# Editing an antibody against an Acinetobacter DUF2594 protein

The starting design is an antibody Fv that sits against a mostly helical surface of a DUF2594 domain-containing protein from Acinetobacter. Every structure and binding effect described here is computed, not measured.

Target: MNIVKTQEEAVKEHLVSCISLIKDLSRNLKLEGSNLEFAIEQFNKPVAEMNIKELALLNEMLIGACLKQIA

Starting design: VH: QVQLQQSGAEVKKPGSSVKVSCKASGGNFSKAVFSWVRQAPGQGLEWMGGILPLLETTNYAQKFQGRVTITADESTSTAYMELSSLRSEDTAVYYCAQVDLVHLDEDYWGKGTLVTVSS VL: SYVLTQPPSASGTPGQRVAISCSGSNSNIGKLSFHWYQQLPGAAPKLLIYSKNLRASGVPDRFSGSNSGTSASLAISRLQSEDEADYYCAASRFPYVYLVFGGGTKVTVL

Antibody residues are marked HC (heavy chain) or LC (light chain) and numbered sequentially along each chain; unmarked residues belong to the target. The HC gathers nonpolar side chains around Leu57 and forms salt bridges to Glu60 and Lys68. The LC surrounds Phe38 and reaches Gln42, Phe43 and Asn44.

## CDR-L3 and the CDR2 loops

The first candidate puts methionine in place of LC Arg93, which rests against Asn44. This likely leaves complex formation unaffected, and the start remains the running best. Methionine finds no lasting partner, suggesting that the original contact contributes little.

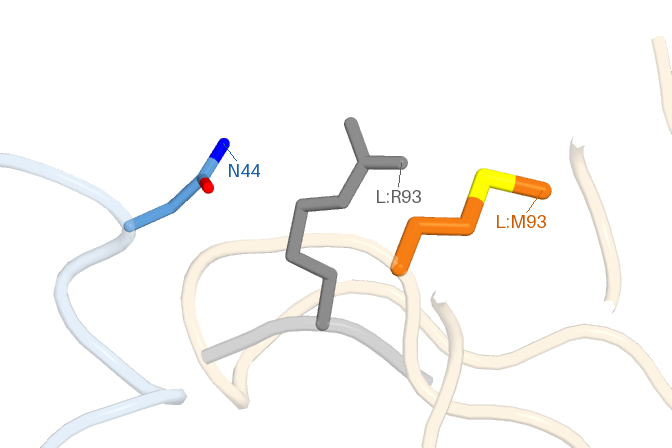
Methionine in place of LC Arg93 near Asn44, with the old side chain gray, the new one orange and target residues blue. Here and below, any dashes link polar atoms that lie close in one sampled model; some don't hold up in repeat predictions, and the text doesn't count them.

Next come proline in place of HC Leu52, which grazes Leu57, and isoleucine in place of HC Leu55, which lies across Lys53, Glu54 and Leu57. The pair is flagged for a predicted affinity loss. No reliable pose emerges, so neither edit can be singled out.

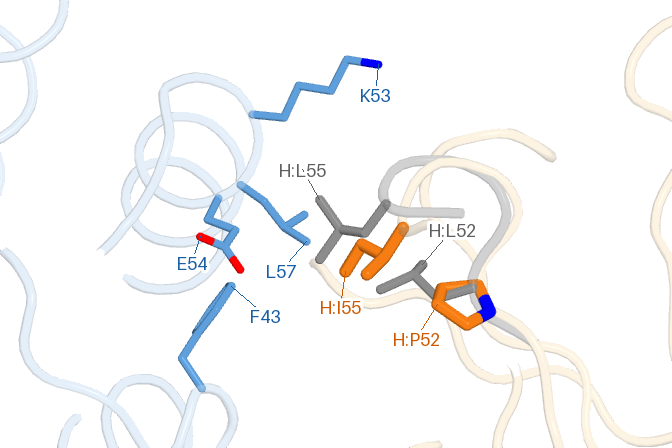
Proline at HC 52 and isoleucine at HC 55, laid onto the earlier pose beside Phe43, Lys53, Glu54 and Leu57.

Now take lysine in place of LC Leu54, which touches Ser34 and Asn35, with valine in place of LC Pro95, which touches Phe43. Our model estimates that the pair boosts binding, and both edits enter the running best. Lysine keeps Ser34, while valine covers Gln42 and Phe43. Elsewhere, HC Glu56 gains a salt bridge to Lys53 and LC Tyr96 a hydrogen bond to the Phe43 backbone, so the benefit may reflect a broader settling of the interface.

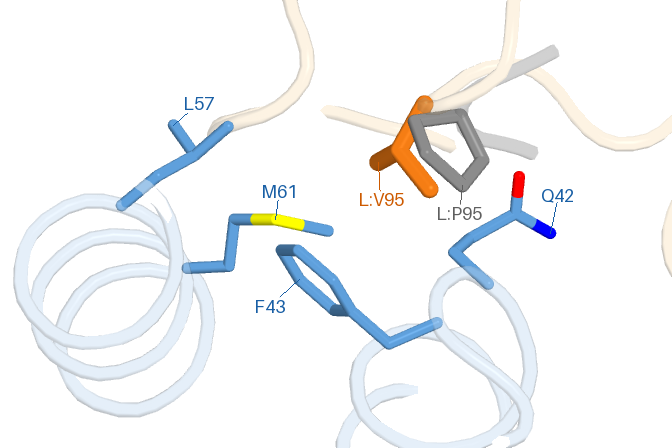
Valine in place of LC Pro95, with Gln42, Phe43, Leu57 and Met61.

## CDR-H3 and its neighbors

One candidate puts glutamine in place of HC Leu101, which contacts Leu57 and Met61, and alanine in place of LC Ser33, which touches Phe38 and hydrogen-bonds to Gln42. The combination is predicted to disfavor complex formation. Glutamine keeps both partners and bonds to Glu60, but alanine cannot bond to Gln42, and the Lys53 salt bridge disappears. Either the lost hydroxyl or a polar amide on a nonpolar patch could be responsible.

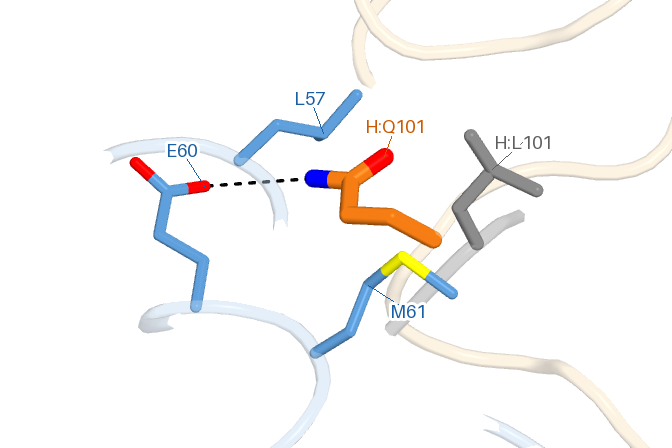
Glutamine in place of HC Leu101, with Leu57, Glu60 and Met61.

Consider arginine in place of HC Val102, which leans on Glu60. The prediction flags a possible affinity loss. Arginine touches Glu60 without forming a salt bridge, and HC Glu56 loses its bridge to Lys53. Neighboring opposite charges do not necessarily pair.

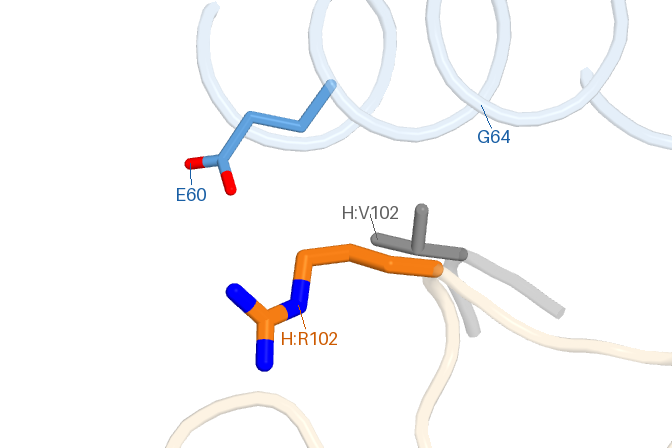
Arginine in place of HC Val102, with Glu60 and Gly64.

Another candidate has isoleucine in place of HC Leu101, against Leu57 and Met61, and aspartate in place of LC Ser51, against Phe38. Our model estimates diminished binding. Both positions keep their partners, but LC His35 leaves Phe38 and LC Tyr50 loses its hydrogen bond to Asn35. A charge beside the aromatic ring may be costly, though isoleucine's branching could also matter.

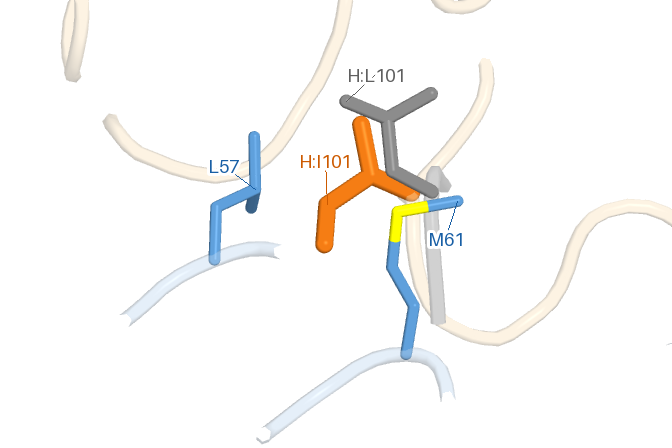
Isoleucine in place of HC Leu101, with Leu57 and Met61.

Now try methionine in place of HC Leu101, on the same Leu57 and Met61 patch. This is predicted to favor complex formation and joins the running best. The partners are unchanged, so contacts do not explain the gain; a flexible, unbranched chain may simply fit better.

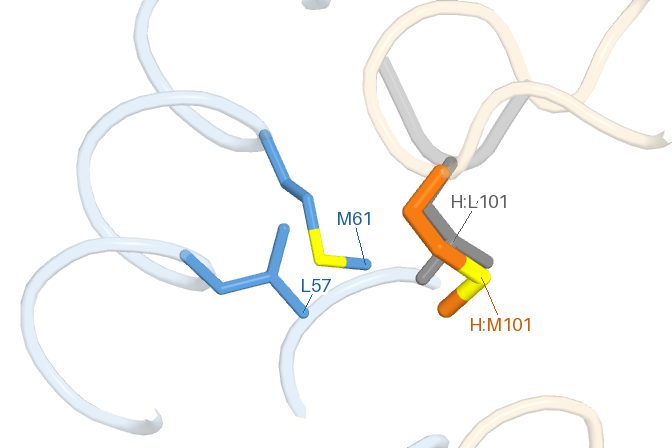
Methionine in place of HC Leu101, with Leu57 and Met61.

## Around Leu57 and Phe38

Isoleucine in place of HC Lys31, which touches Leu57 and forms a salt bridge with Glu60, comes with tyrosine in place of LC Arg93, which now touches Gln42 and bonds to the Glu41 backbone. The computed flag is a possible affinity loss. Isoleucine keeps only Leu57, and tyrosine shifts to a hydrogen bond with Asn44. The missing salt bridge is a plausible cause, but is not tested alone.

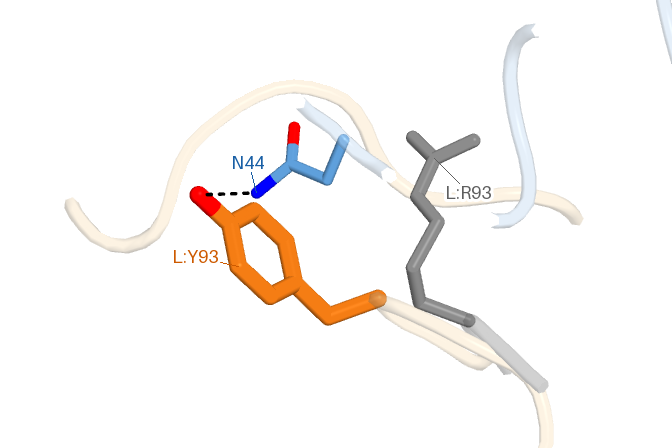
Tyrosine in place of LC Arg93 near Asn44, with the old binder laid onto the new pose.

The next pair is isoleucine in place of LC Ser51, on Phe38, and glutamine in place of LC Ser57, which has no regular target partner. Our model estimates essentially unchanged binding, and neither is kept. Isoleucine meets Phe38 while glutamine stays free. LC Tyr50 loses Phe38 and Asn35 as LC Val95 gains a backbone hydrogen bond to Gln42, so the changes may cancel.

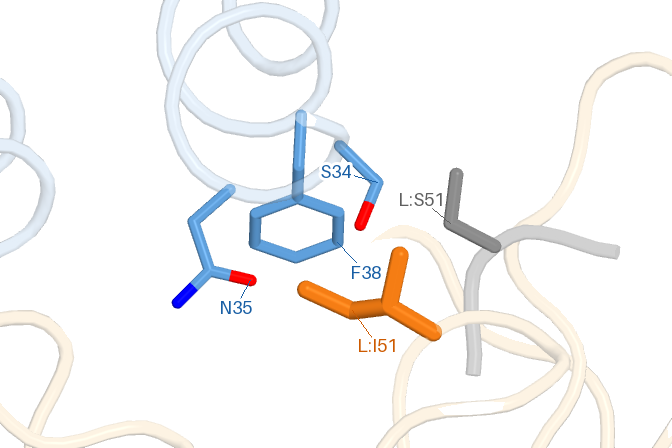
Isoleucine in place of LC Ser51, with Ser34, Asn35 and Phe38.

Take valine in place of HC Leu55, which spans Lys53, Glu54 and Leu57. This is predicted to strongly disfavor complex formation. Valine reaches only Glu54, and the Lys53 salt bridge vanishes along with LC hydrogen bonds to Glu41 and Gln42. Leucine's reach and shape appear to help seat the whole Fv.

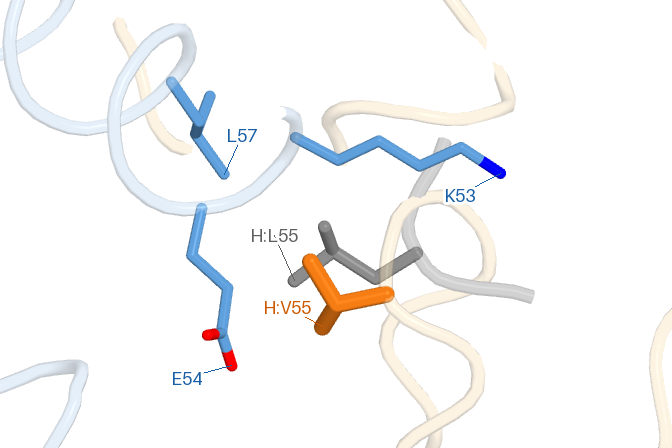
Valine in place of HC Leu55, with Lys53, Glu54 and Leu57.

## The LC beside Phe43 and Ser34

Next is lysine in place of LC Tyr96, which lies against Phe43 and Asn44 and bonds to the Phe43 backbone. The prediction flags a possible affinity gain, and this becomes the running best. The contacts do not explain it: lysine gives up those interactions and sits near the like charge of Lys45.

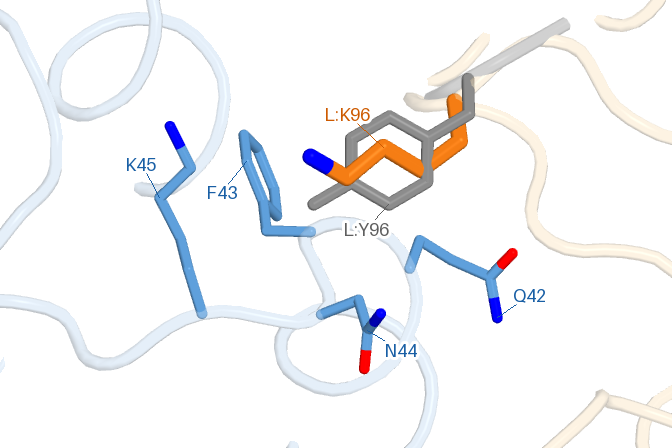
Lysine in place of LC Tyr96, with Gln42, Phe43, Asn44 and Lys45.

Glutamine in place of LC Lys54, which now bonds to Ser34 and touches Asn35, accompanies glycine in place of LC Phe94, which holds Gln42 through packing and a backbone hydrogen bond. Our model estimates no real change in binding, so the running best stands. Glutamine keeps the Ser34 bond, while glycine only brushes Glu41 and Gln42. A new salt bridge from LC Lys31 to Glu41 may compensate.

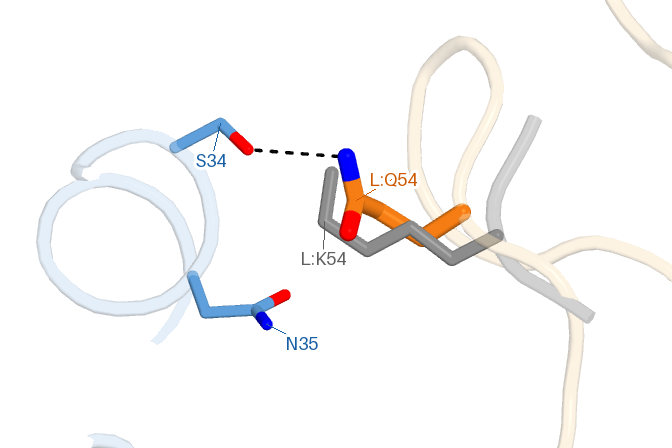
Glutamine in place of LC Lys54, with Ser34 and Asn35.

## CDR-H2 and the wider interface

Consider phenylalanine in place of HC Leu54, on Leu57, with lysine in place of the framework residue LC Tyr50, on Phe38. Complex formation is likely unaffected, and neither edit is kept. Phenylalanine spreads over Lys53, Ala56 and Leu57, while lysine trades Phe38 for a hydrogen bond to Asn35. Losses elsewhere, including HC Met101's contact with Leu57, may offset the additions.

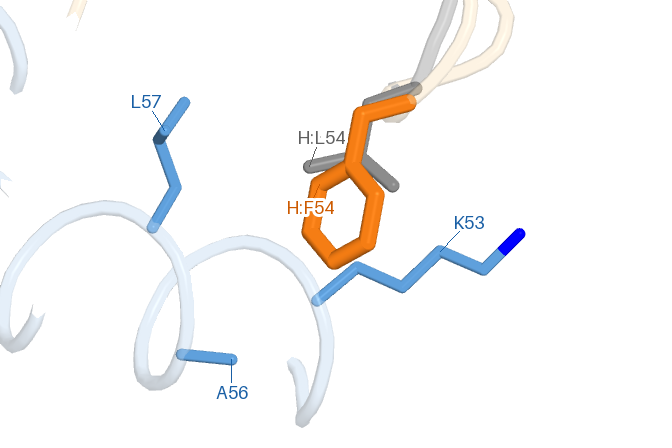
Phenylalanine in place of HC Leu54, with Lys53, Ala56 and Leu57.

Another candidate puts serine in place of HC Leu55, across Lys53, Glu54 and Leu57, and methionine in place of HC Leu104, on Phe38. It is flagged for a large predicted affinity loss. The complex cannot be placed reliably; small, polar serine probably cannot replace leucine's packing, though methionine's share is unknown.

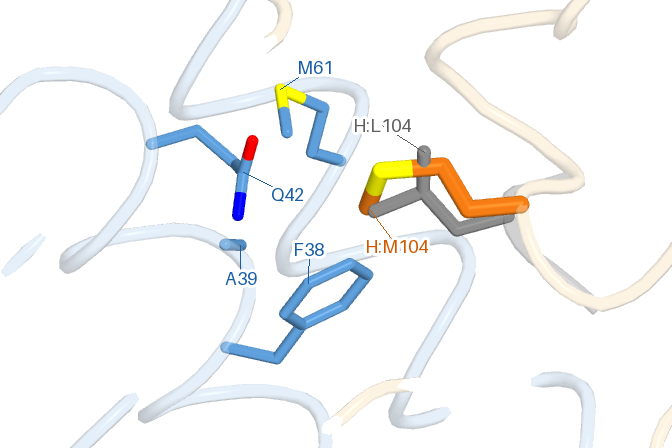
Methionine in place of HC Leu104, with Phe38, Ala39, Gln42 and Met61.

At those same contacts, try valine in place of HC Leu55 and isoleucine in place of HC Leu104. Our model estimates sharply diminished binding, again without a dependable pose. The valine was very costly on its own, so it could account for this result.

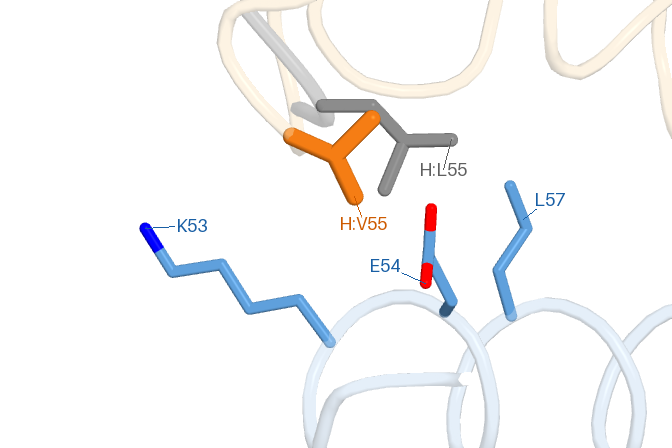
Valine in place of HC Leu55, beside Lys53, Glu54 and Leu57.

Now take valine in place of HC Leu54, on Leu57, and asparagine in place of LC Arg93, which touches Glu41 and Gln42 and bonds to the Glu41 backbone. The pair is expected to favor complex formation and enters the running best. Valine only skims Lys53 and Leu57, while asparagine bonds to the Gln42 backbone. LC Phe94 gains Phe38 as LC His35 loses it, and LC Lys96 no longer sits close to Lys45. Reduced repulsion may help, but neither edit can claim the credit alone.

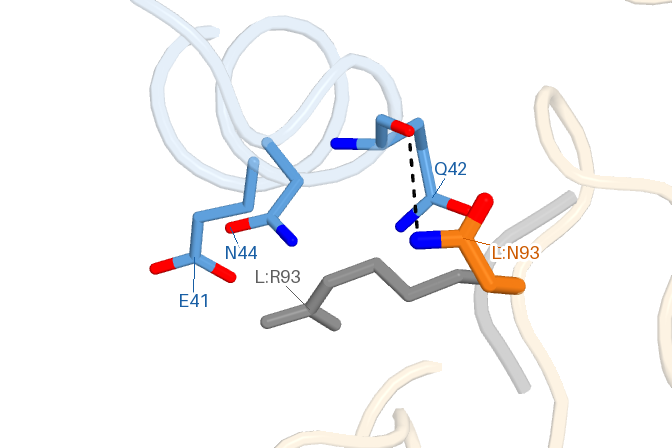
Asparagine in place of LC Arg93, with Glu41, Gln42 and Asn44.

Arginine in place of HC Val102, still against Glu60, returns on this background. The prediction flags a possible no-op for affinity, and valine stays. Arginine again touches Glu60 without pairing, but the Lys53 salt bridge survives, which may explain the milder outcome.

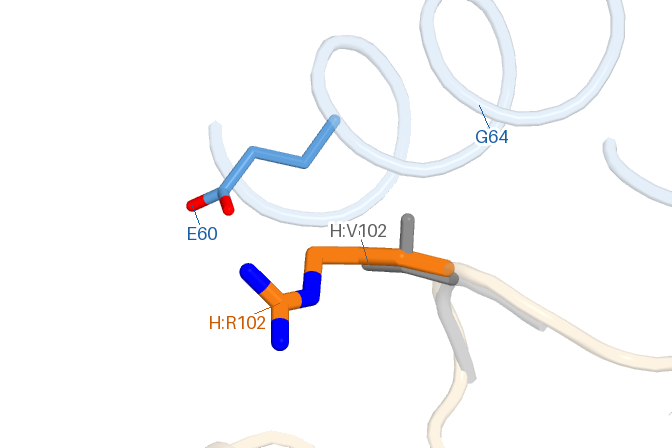
Arginine in place of HC Val102, beside Glu60 and Gly64.

## The whole interface

The overall best carries HC Val54, HC Met101, LC Lys54, LC Asn93, LC Val95 and LC Lys96. It is predicted to bind far better than the start, with a confidently modelled interface.

Final design: VH: QVQLQQSGAEVKKPGSSVKVSCKASGGNFSKAVFSWVRQAPGQGLEWMGGILPVLETTNYAQKFQGRVTITADESTSTAYMELSSLRSEDTAVYYCAQVDMVHLDEDYWGKGTLVTVSS VL: SYVLTQPPSASGTPGQRVAISCSGSNSNIGKLSFHWYQQLPGAAPKLLIYSKNKRASGVPDRFSGSNSGTSASLAISRLQSEDEADYYCAASNFVKVYLVFGGGTKVTVL

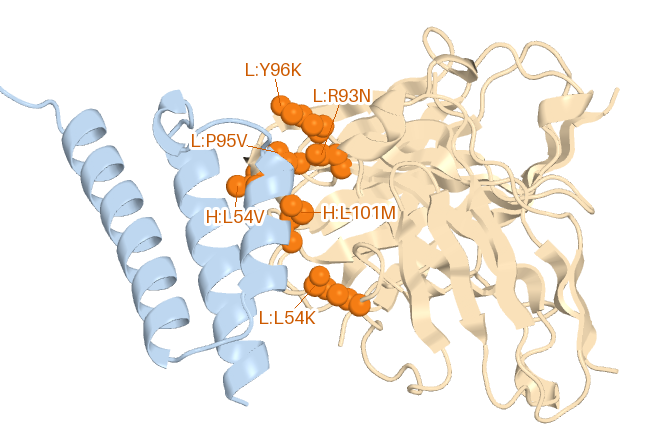
The final complex, with the target pale blue, the binder pale orange and side chains that differ from the start as orange spheres.

The predictions favor well-shaped nonpolar side chains around Leu57 and Met61: leucine at HC 55 and methionine at HC 101. Salt bridges flank this patch, joining HC Lys31 to Glu60, HC Glu56 to Lys53 and HC Asp105 to Lys68. The favored design surrounds Phe38 with uncharged residues (HC Leu104, LC Ser33, LC Tyr50, LC Ser51 and LC Phe94). It also hydrogen-bonds to Gln42 through LC Ser33, LC Asn93 and the LC Phe94 backbone, and covers Phe43 with LC Val95.

Above all, the predictions argue against shortening HC Leu55, and they show no benefit from arginine at HC 102. Paired edits suggest, less firmly, avoiding an acid beside Phe38 and preserving both the HC Lys31 charge and the LC Ser33 hydroxyl.